# Mutating a minibinder against ribonuclease P protein

The target is the ribonuclease P protein component from Chitinophagaceae.

Target sequence: MTAIKSPHSYGKKEKLKSRKQIGQLFSAGKTIVAFPLKAIYAWQQDAEETVQAGVTTSSRQFKKAVDRNRVKRILREAYRLNKPVLIESLQQKEKKLIIFFIFLGKELPVFEEVNDKMKYVLGKLVKEVVKISADETTATGT

Starting binder: SPFAGLTEEEKEARLFLIDAVYLDILDDLYLELEESSSEEERAEIRREIRQSKENKAYFYDAVLNN

The predicted pose of the binder on its target:
Amino acid sequence: MTAIKSPHSYGKKEKLKSRKQIGQLFSAGKTIVAFPLKAIYAWQQDAEETVQAGVTTSSRQFKKAVDRNRVKRILREAYRLNKPVLIESLQQKEKKLIIFFIFLGKELPVFEEVNDKMKYVLGKLVKEVVKISADETTATGT
Amino acid sequence: SPFAGLTEEEKEARLFLIDAVYLDILDDLYLELEESSSEEERAEIRREIRQSKENKAYFYDAVLNN
Repeated sequence: MTAIKSPHSYGKKEKLKSRKQIGQLFSAGKTIVAFPLKAIYAWQQDAEETVQAGVTTSSRQFKKAVDRNRVKRILREAYRLNKPVLIESLQQKEKKLIIFFIFLGKELPVFEEVNDKMKYVLGKLVKEVVKISADETTATGT
Repeated sequence: SPFAGLTEEEKEARLFLIDAVYLDILDDLYLELEESSSEEERAEIRREIRQSKENKAYFYDAVLNN
């Protein structure tokens, strides 16, 4: 009755196999910035989840892994608290996306500052989601 | 090339993004490696670390040599 390890390992491997999705972020990703946050996202219609989200720091600001992990935990919590509005808007538009949130600051953040900027970033992303239907109706949309 | 026509500033922004994303991926893999007790899992994680480093280098080259 201890087969729980397989589901955990499988989930981790699926995330790491998304090279094409990550490549789309690098090549065609769109950005939204509200210092100290930067969000980069790309559309992913073949994804299993409505949103696949990752968090990171800039590569040079935190040399110790423990400090990077503290920043990432703060980003993940802020995202979790604010994501319902984004998920609802994506589901209404039948869209899926992959997104990364990058912390650009040089010091460990205070949660409330990150949370405020996360709300702002996700609010702007929701506006971009709403535009997809208007743009597709105006464009050839087939 | 999906990176064709980038200005030098745009290339630097892409390299910054690649660095940041792969730092997160590699941090998670090294933590998984530390936490694994199975030799089979560790071998798979090491392969994923190697693949991630190769993927990072691939994207670096793609941006620089567009």

All structures and binding outcomes described here are computed predictions, not assay results.

## The first helix and its surroundings

The starting binder serves as the reference, the best design so far, and the first variant changes its first helix with V21N and L23K. Val21 rests against the target's Phe26 and Phe100, and Leu23 against its Ser59 and Arg68. Predicted affinity is far lower, and the model cannot place the binder reliably. Asparagine may be too polar for the aromatic pair, and lysine may repel Arg68, but their effects cannot be separated.

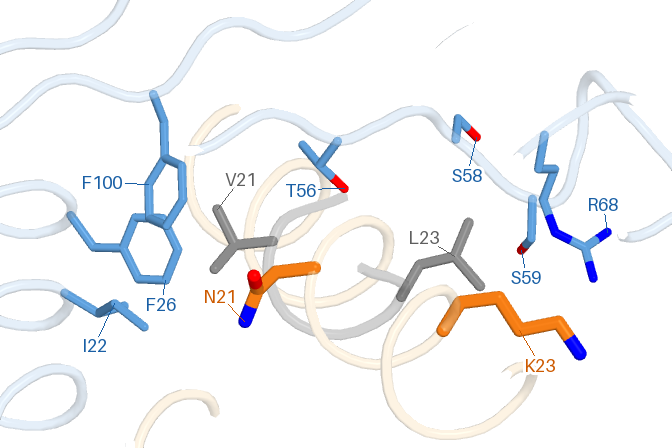
V21N and L23K near target Phe26, Ser59, Arg68 and Phe100, with old side chains gray, new ones orange and target residues blue. Throughout, dashed lines are the polar contacts of just the one model drawn; the text follows the consensus of the predictions, so the two can differ.

S37A alters a binder loop serine that has no stable contact with the target. Predicted affinity is about the same. Alanine makes no lasting contact either, so the lost hydroxyl probably matters little.

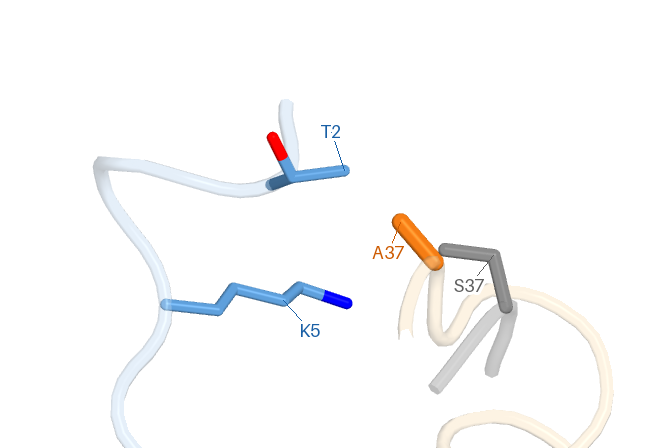
S37A, with target Thr2 and Lys5.

In the first helix, D19E lengthens an aspartate that has no regular partner on the target. The mutation is predicted to be harmless. Glutamate keeps the charge and also stays unpaired, while binder Leu23 adds a contact with target Ser58 to no evident benefit.

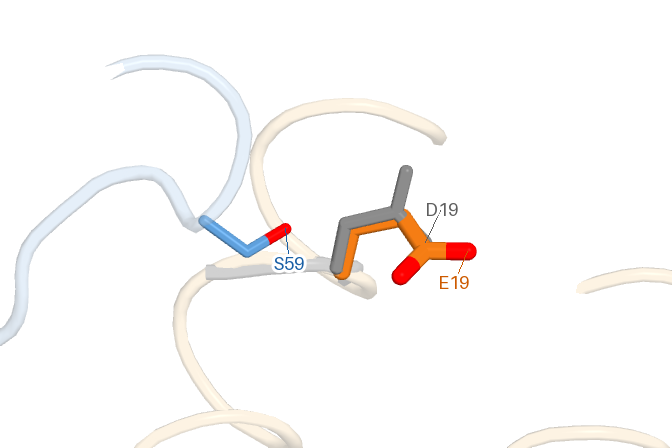
D19E beside target Ser59.

Q51E puts a negative charge on the second helix, where Gln51 makes no consistent contact. Predicted affinity hardly moves. Glu51 finds no partner, and a new salt bridge elsewhere, from binder Glu32 to target Lys15, brings no clear gain.

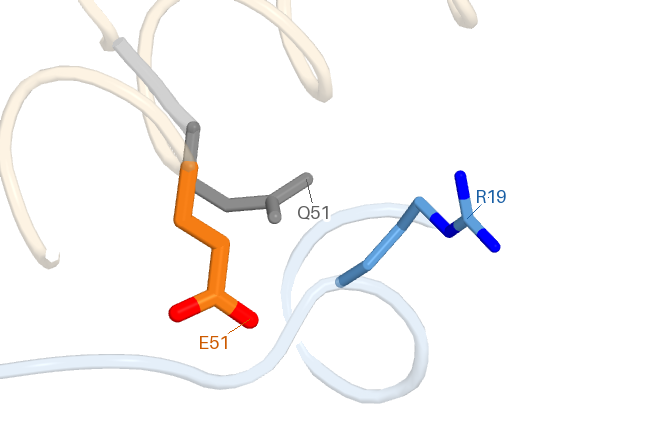
Q51E near target Arg19.

E44Y replaces another unengaged second-helix residue with an aromatic one. It is predicted to be neutral. The tyrosine reaches target Pro7, but this peripheral contact seems to add little. None of the mutations so far is carried forward.

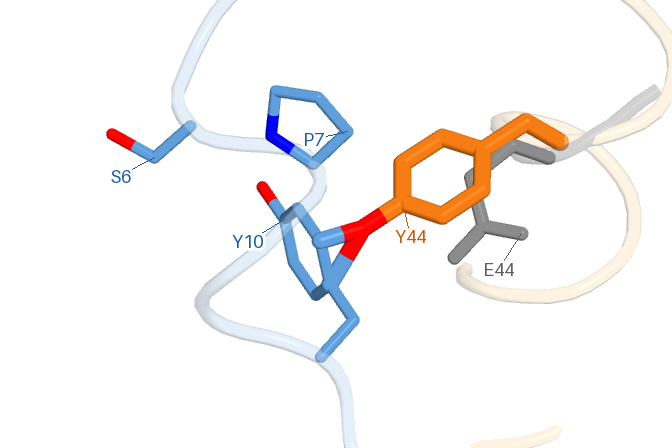
E44Y with target Ser6, Pro7 and Tyr10, the old binder superimposed on the new pose.

## Facing the target's Arg68 and Lys72

The next variant pairs D24R with F59A. Binder Asp24 lies against target Val55 and Thr56 and forms a salt bridge with Lys72, while Phe59, in the second helix, covers target Arg19, Gly23 and Phe26. Predicted affinity is much lower.

The binder shifts. Arg24 hydrogen-bonds to the Val55 backbone but brings its positive charge close to target Lys72 and Arg76, and Ala59 only grazes Phe26. Binder Asp27 loses its bridge to Lys72 and Tyr58 leaves Arg19, although Val21 gains a contact with target Ile22 and Glu48 a bridge to Lys15. Charge repulsion and the loss of a large aromatic surface are both plausible causes.

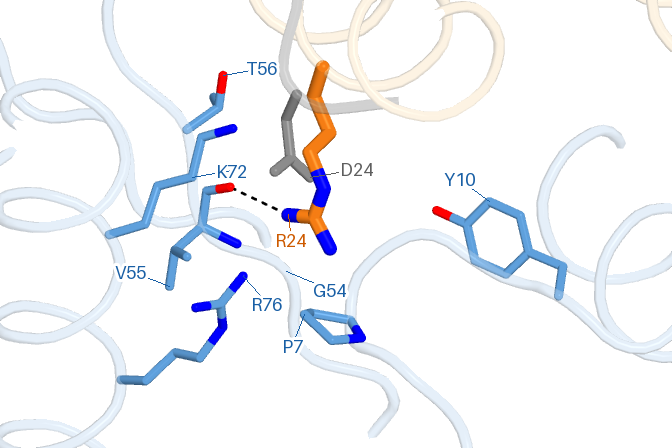
D24R among target Val55, Thr56, Lys72 and Arg76.

D24M and D28W replace two binder aspartates that each form a salt bridge with target Lys72. Together they are predicted to be very harmful. In a shifted pose, Met24 touches target Gly54, Thr56 and Phe100, while Trp28 has no lasting contact. The added nonpolar surface apparently cannot make up for the lost charge pairs, though the share of each mutation is unknown.

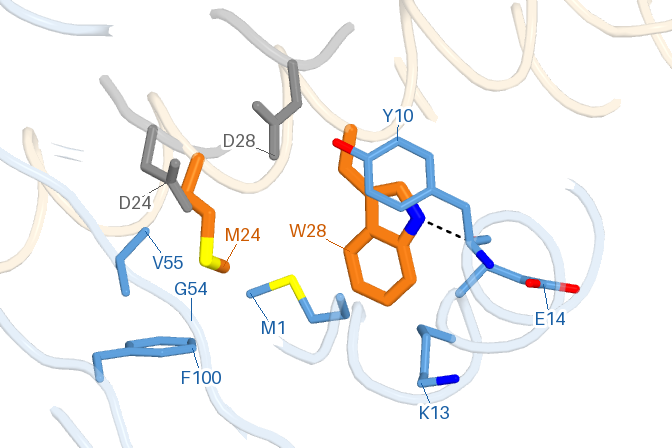
D24M and D28W, with target Gly54, Val55 and Phe100.

L23P changes only the binder leucine that meets target Ser59 and Arg68. Predicted affinity is lower. Proline just brushes Ser59, and the binder moves, losing the contact from its Phe16 to Ser58 and the bridge from its Asp27 to Lys72. New contacts from binder Arg14 to Phe26 and Asp24 to Thr56 do not compensate. Losing leucine's reach probably hurts, and proline, which lacks a backbone amide hydrogen, may also distort the helix.

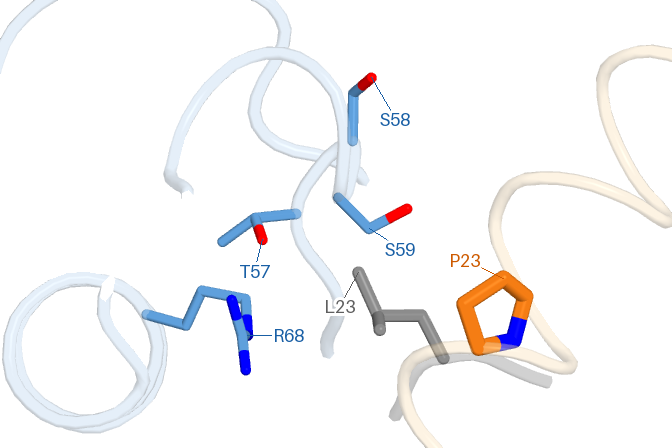
L23P beside target Ser58, Ser59 and Arg68.

## Around the target's Phe26 and the flanking contacts

R14L and V21I come as a pair. Binder Arg14 hydrogen-bonds to the backbone of target Phe26, and Val21 touches both Phe26 and Phe100. This variant has lower predicted affinity. Leu14 exchanges the hydrogen bond for a nonpolar contact with Phe26, and Ile21 keeps valine's partners. The missing bond could explain the drop, as could crowding by the larger isoleucine.

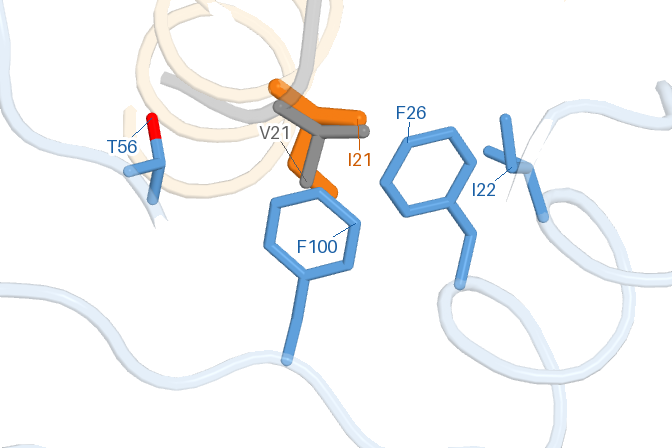
V21I with target Ile22, Phe26, Thr56 and Phe100.

P2Q changes the binder's N-terminal loop, where Pro2 leans on target Ser27. Predicted affinity stays level. Glutamine keeps the contact, suggesting that it does not depend on the proline ring.

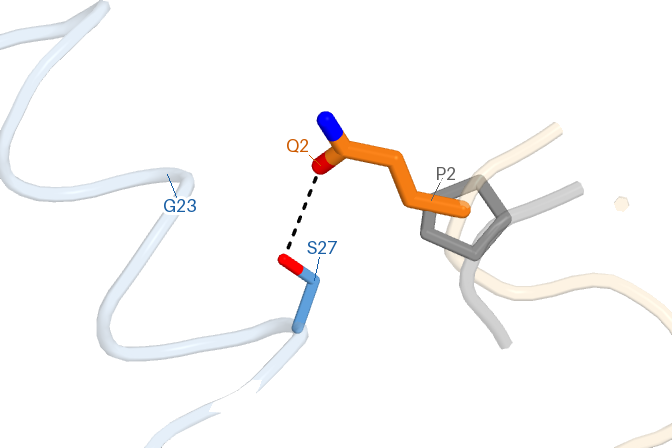
P2Q near target Gly23 and Ser27.

Next, D27N is combined with E44Y. Binder Asp27 forms salt bridges with target Arg68 and Lys72, whereas Glu44 has no steady partner. The combination is predicted to be harmful. Asn27 retains only a glancing contact with Lys72, and binder Ala20 loses touch with target Ile102. Tyr44 meets target Pro7 and Gly11, hydrogen-bonding to the latter's backbone. Since E44Y alone is neutral, D27N is the likely cause: asparagine has nearly the shape of aspartate but lacks its charge.

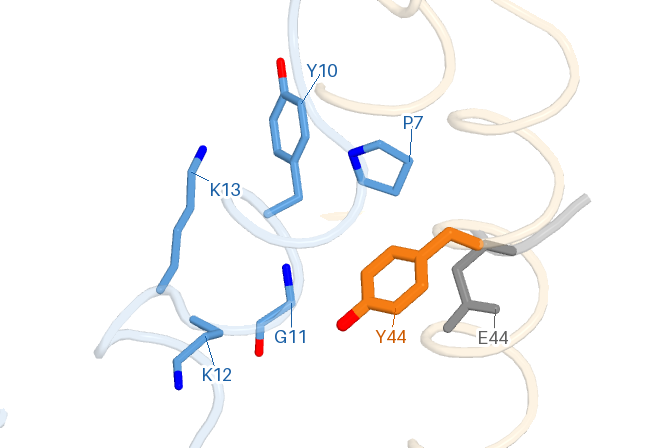
E44Y with target Pro7, Tyr10 and Gly11.

Another variant carries F16W and E48S. Binder Phe16 sits against target Ser58, Ile102 and Leu104, and Glu48 lightly contacts target Leu16. Predicted affinity is essentially unchanged. Trp16 keeps the same partners and Ser48 skims target Lys15, although the pose shifts and binder Ala20 separates from Ile102. The site seems able to accept a larger ring without rewarding it. The starting binder remains the reference.

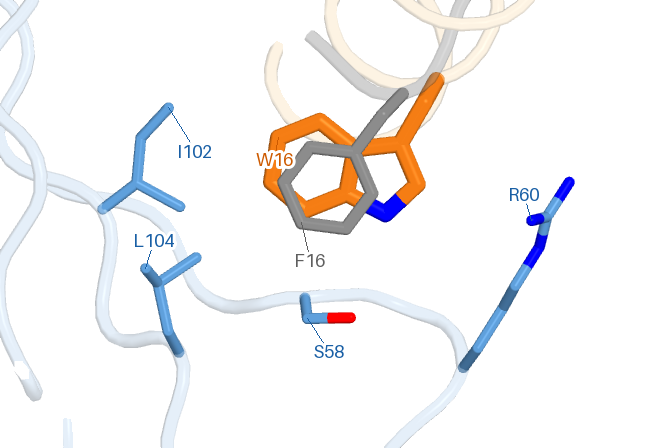
F16W beside target Ser58, Ile102 and Leu104.

## The second helix and the target's Arg19

N55D and Y60R both alter the second helix. Binder Asn55 lies against target Arg19, while Tyr60 makes no sustained contact. Predicted affinity is higher, and this variant becomes the reference. Asp55 keeps the contact with Arg19 and adds a salt bridge, while Arg60 remains unengaged. Giving a negative charge to a residue already beside an arginine is a plausible source of the gain, but neither mutation is tested alone.

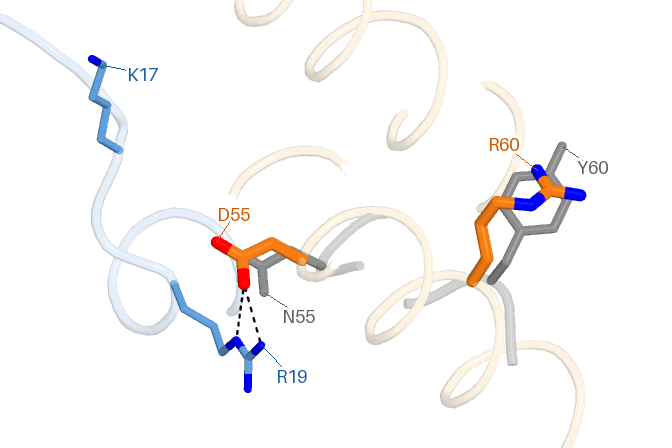
N55D and Y60R, with target Lys17 and Arg19.

## Along the binding face of the first helix

L23N is made on this new reference, in which Leu23 touches target Ser58, Ser59 and Arg68. The mutation is predicted to be harmful. Asn23 holds none of these contacts, binder Phe16 loses target Leu104, and Asp24 loses a salt bridge it has with target Arg76 in the reference. As with proline, the result suggests that leucine's length and nonpolar bulk help seat the helix, even among polar neighbors.

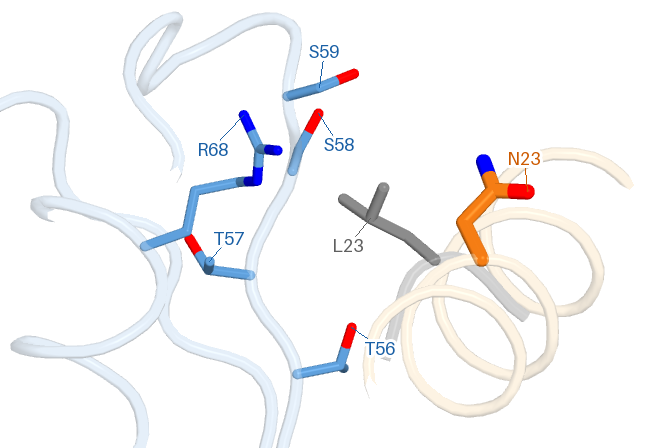
L23N with target Ser58, Ser59 and Arg68.

F16W returns, now with V21A. Binder Phe16 contacts target Ser58, Ile102 and Leu104, and Val21 contacts Phe26 and Phe100. Predicted affinity falls far below that of the reference. Trp16 no longer reaches Leu104, while Ala21 still touches both phenylalanines with a smaller side chain. The earlier tolerance of F16W points toward alanine underfilling its site, but that variant had a different background and partner mutation, so the attribution is tentative.

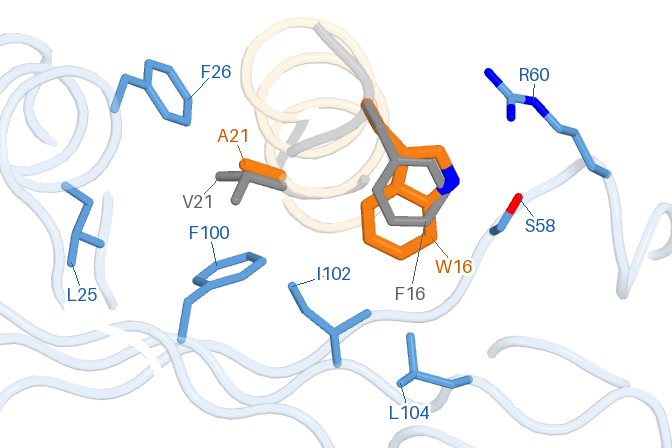
F16W and V21A among target Phe26, Ser58, Phe100, Ile102 and Leu104.

L17N puts a polar side chain where binder Leu17 touches target Phe26 and Ile40. It is predicted to be helpful and is carried into the reference. Asn17 stays against Ile40 and gains a hydrogen bond to target Lys38. The position appears to lie at the edge of the hydrophobic patch, where an amide that reaches a polar partner can outweigh some lost nonpolar contact.

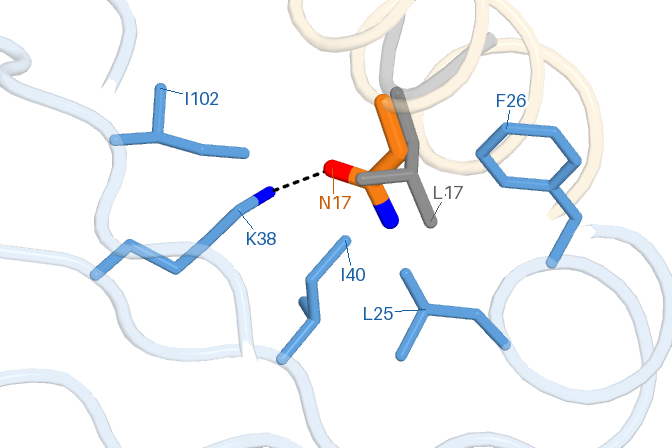
L17N with target Phe26, Lys38 and Ile40.

D28N and L31Q are then added. In the current reference, binder Asp28 only grazes target Lys72, and Leu31 has no persistent contact. Predicted affinity is higher again, and both mutations are kept. Asn28 still just brushes Lys72, Gln31 remains unengaged, and binder Leu23 loses its contact with target Ser58. These contacts do not explain the gain, and neither mutation can be credited alone.

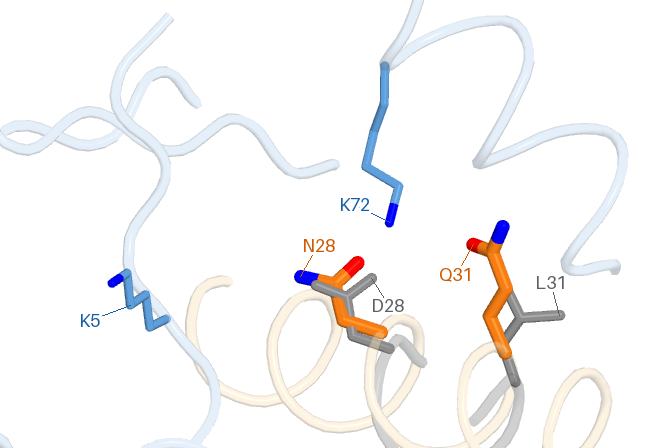
D28N and L31Q, with target Lys5 and Lys72.

## The interface as a whole

The best design carries L17N, D28N, L31Q, N55D and Y60R. Its predicted affinity is far higher than that of the starting binder, and its interface is modelled with confidence.

Final binder: SPFAGLTEEEKEARLFNIDAVYLDILDNLYQELEESSSEEERAEIRREIRQSKEDKAYFRDAVLNN

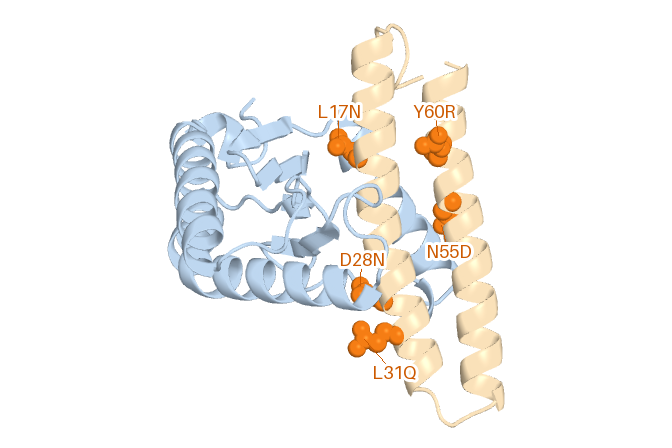
The final complex, with the target pale blue, the binder pale orange and side chains that differ from the start as orange spheres.

The predictions favor a nonpolar core around the target's Phe26, Phe100 and Ile102. The binder supplies valine at 21 and aromatic rings at 16 and 59, supported by Phe3, Ile18 and Tyr22, while Arg14 bonds to the Phe26 backbone. Every variant that replaces Arg14, Val21 or Phe59 has lower predicted affinity, though each also carries a second mutation. The evidence is more direct at 23, where leucine against target Ser59 and Arg68 is preferred to proline or asparagine.

Around this core, the predictions favor partners for the target's basic residues: aspartate at binder positions 24 and 27 for Lys72 and Arg68, probably aspartate at 55 for Arg19, and asparagine at 17 for Lys38. Position 28 does not appear to need its charge, and the mutations tried at 2, 19, 37, 44 and 51 make little difference on their own. The changes to avoid, by these predictions, are neutralizing or reversing the charges at 24 and 27, shrinking the core side chains, and putting proline or a short polar residue at 23.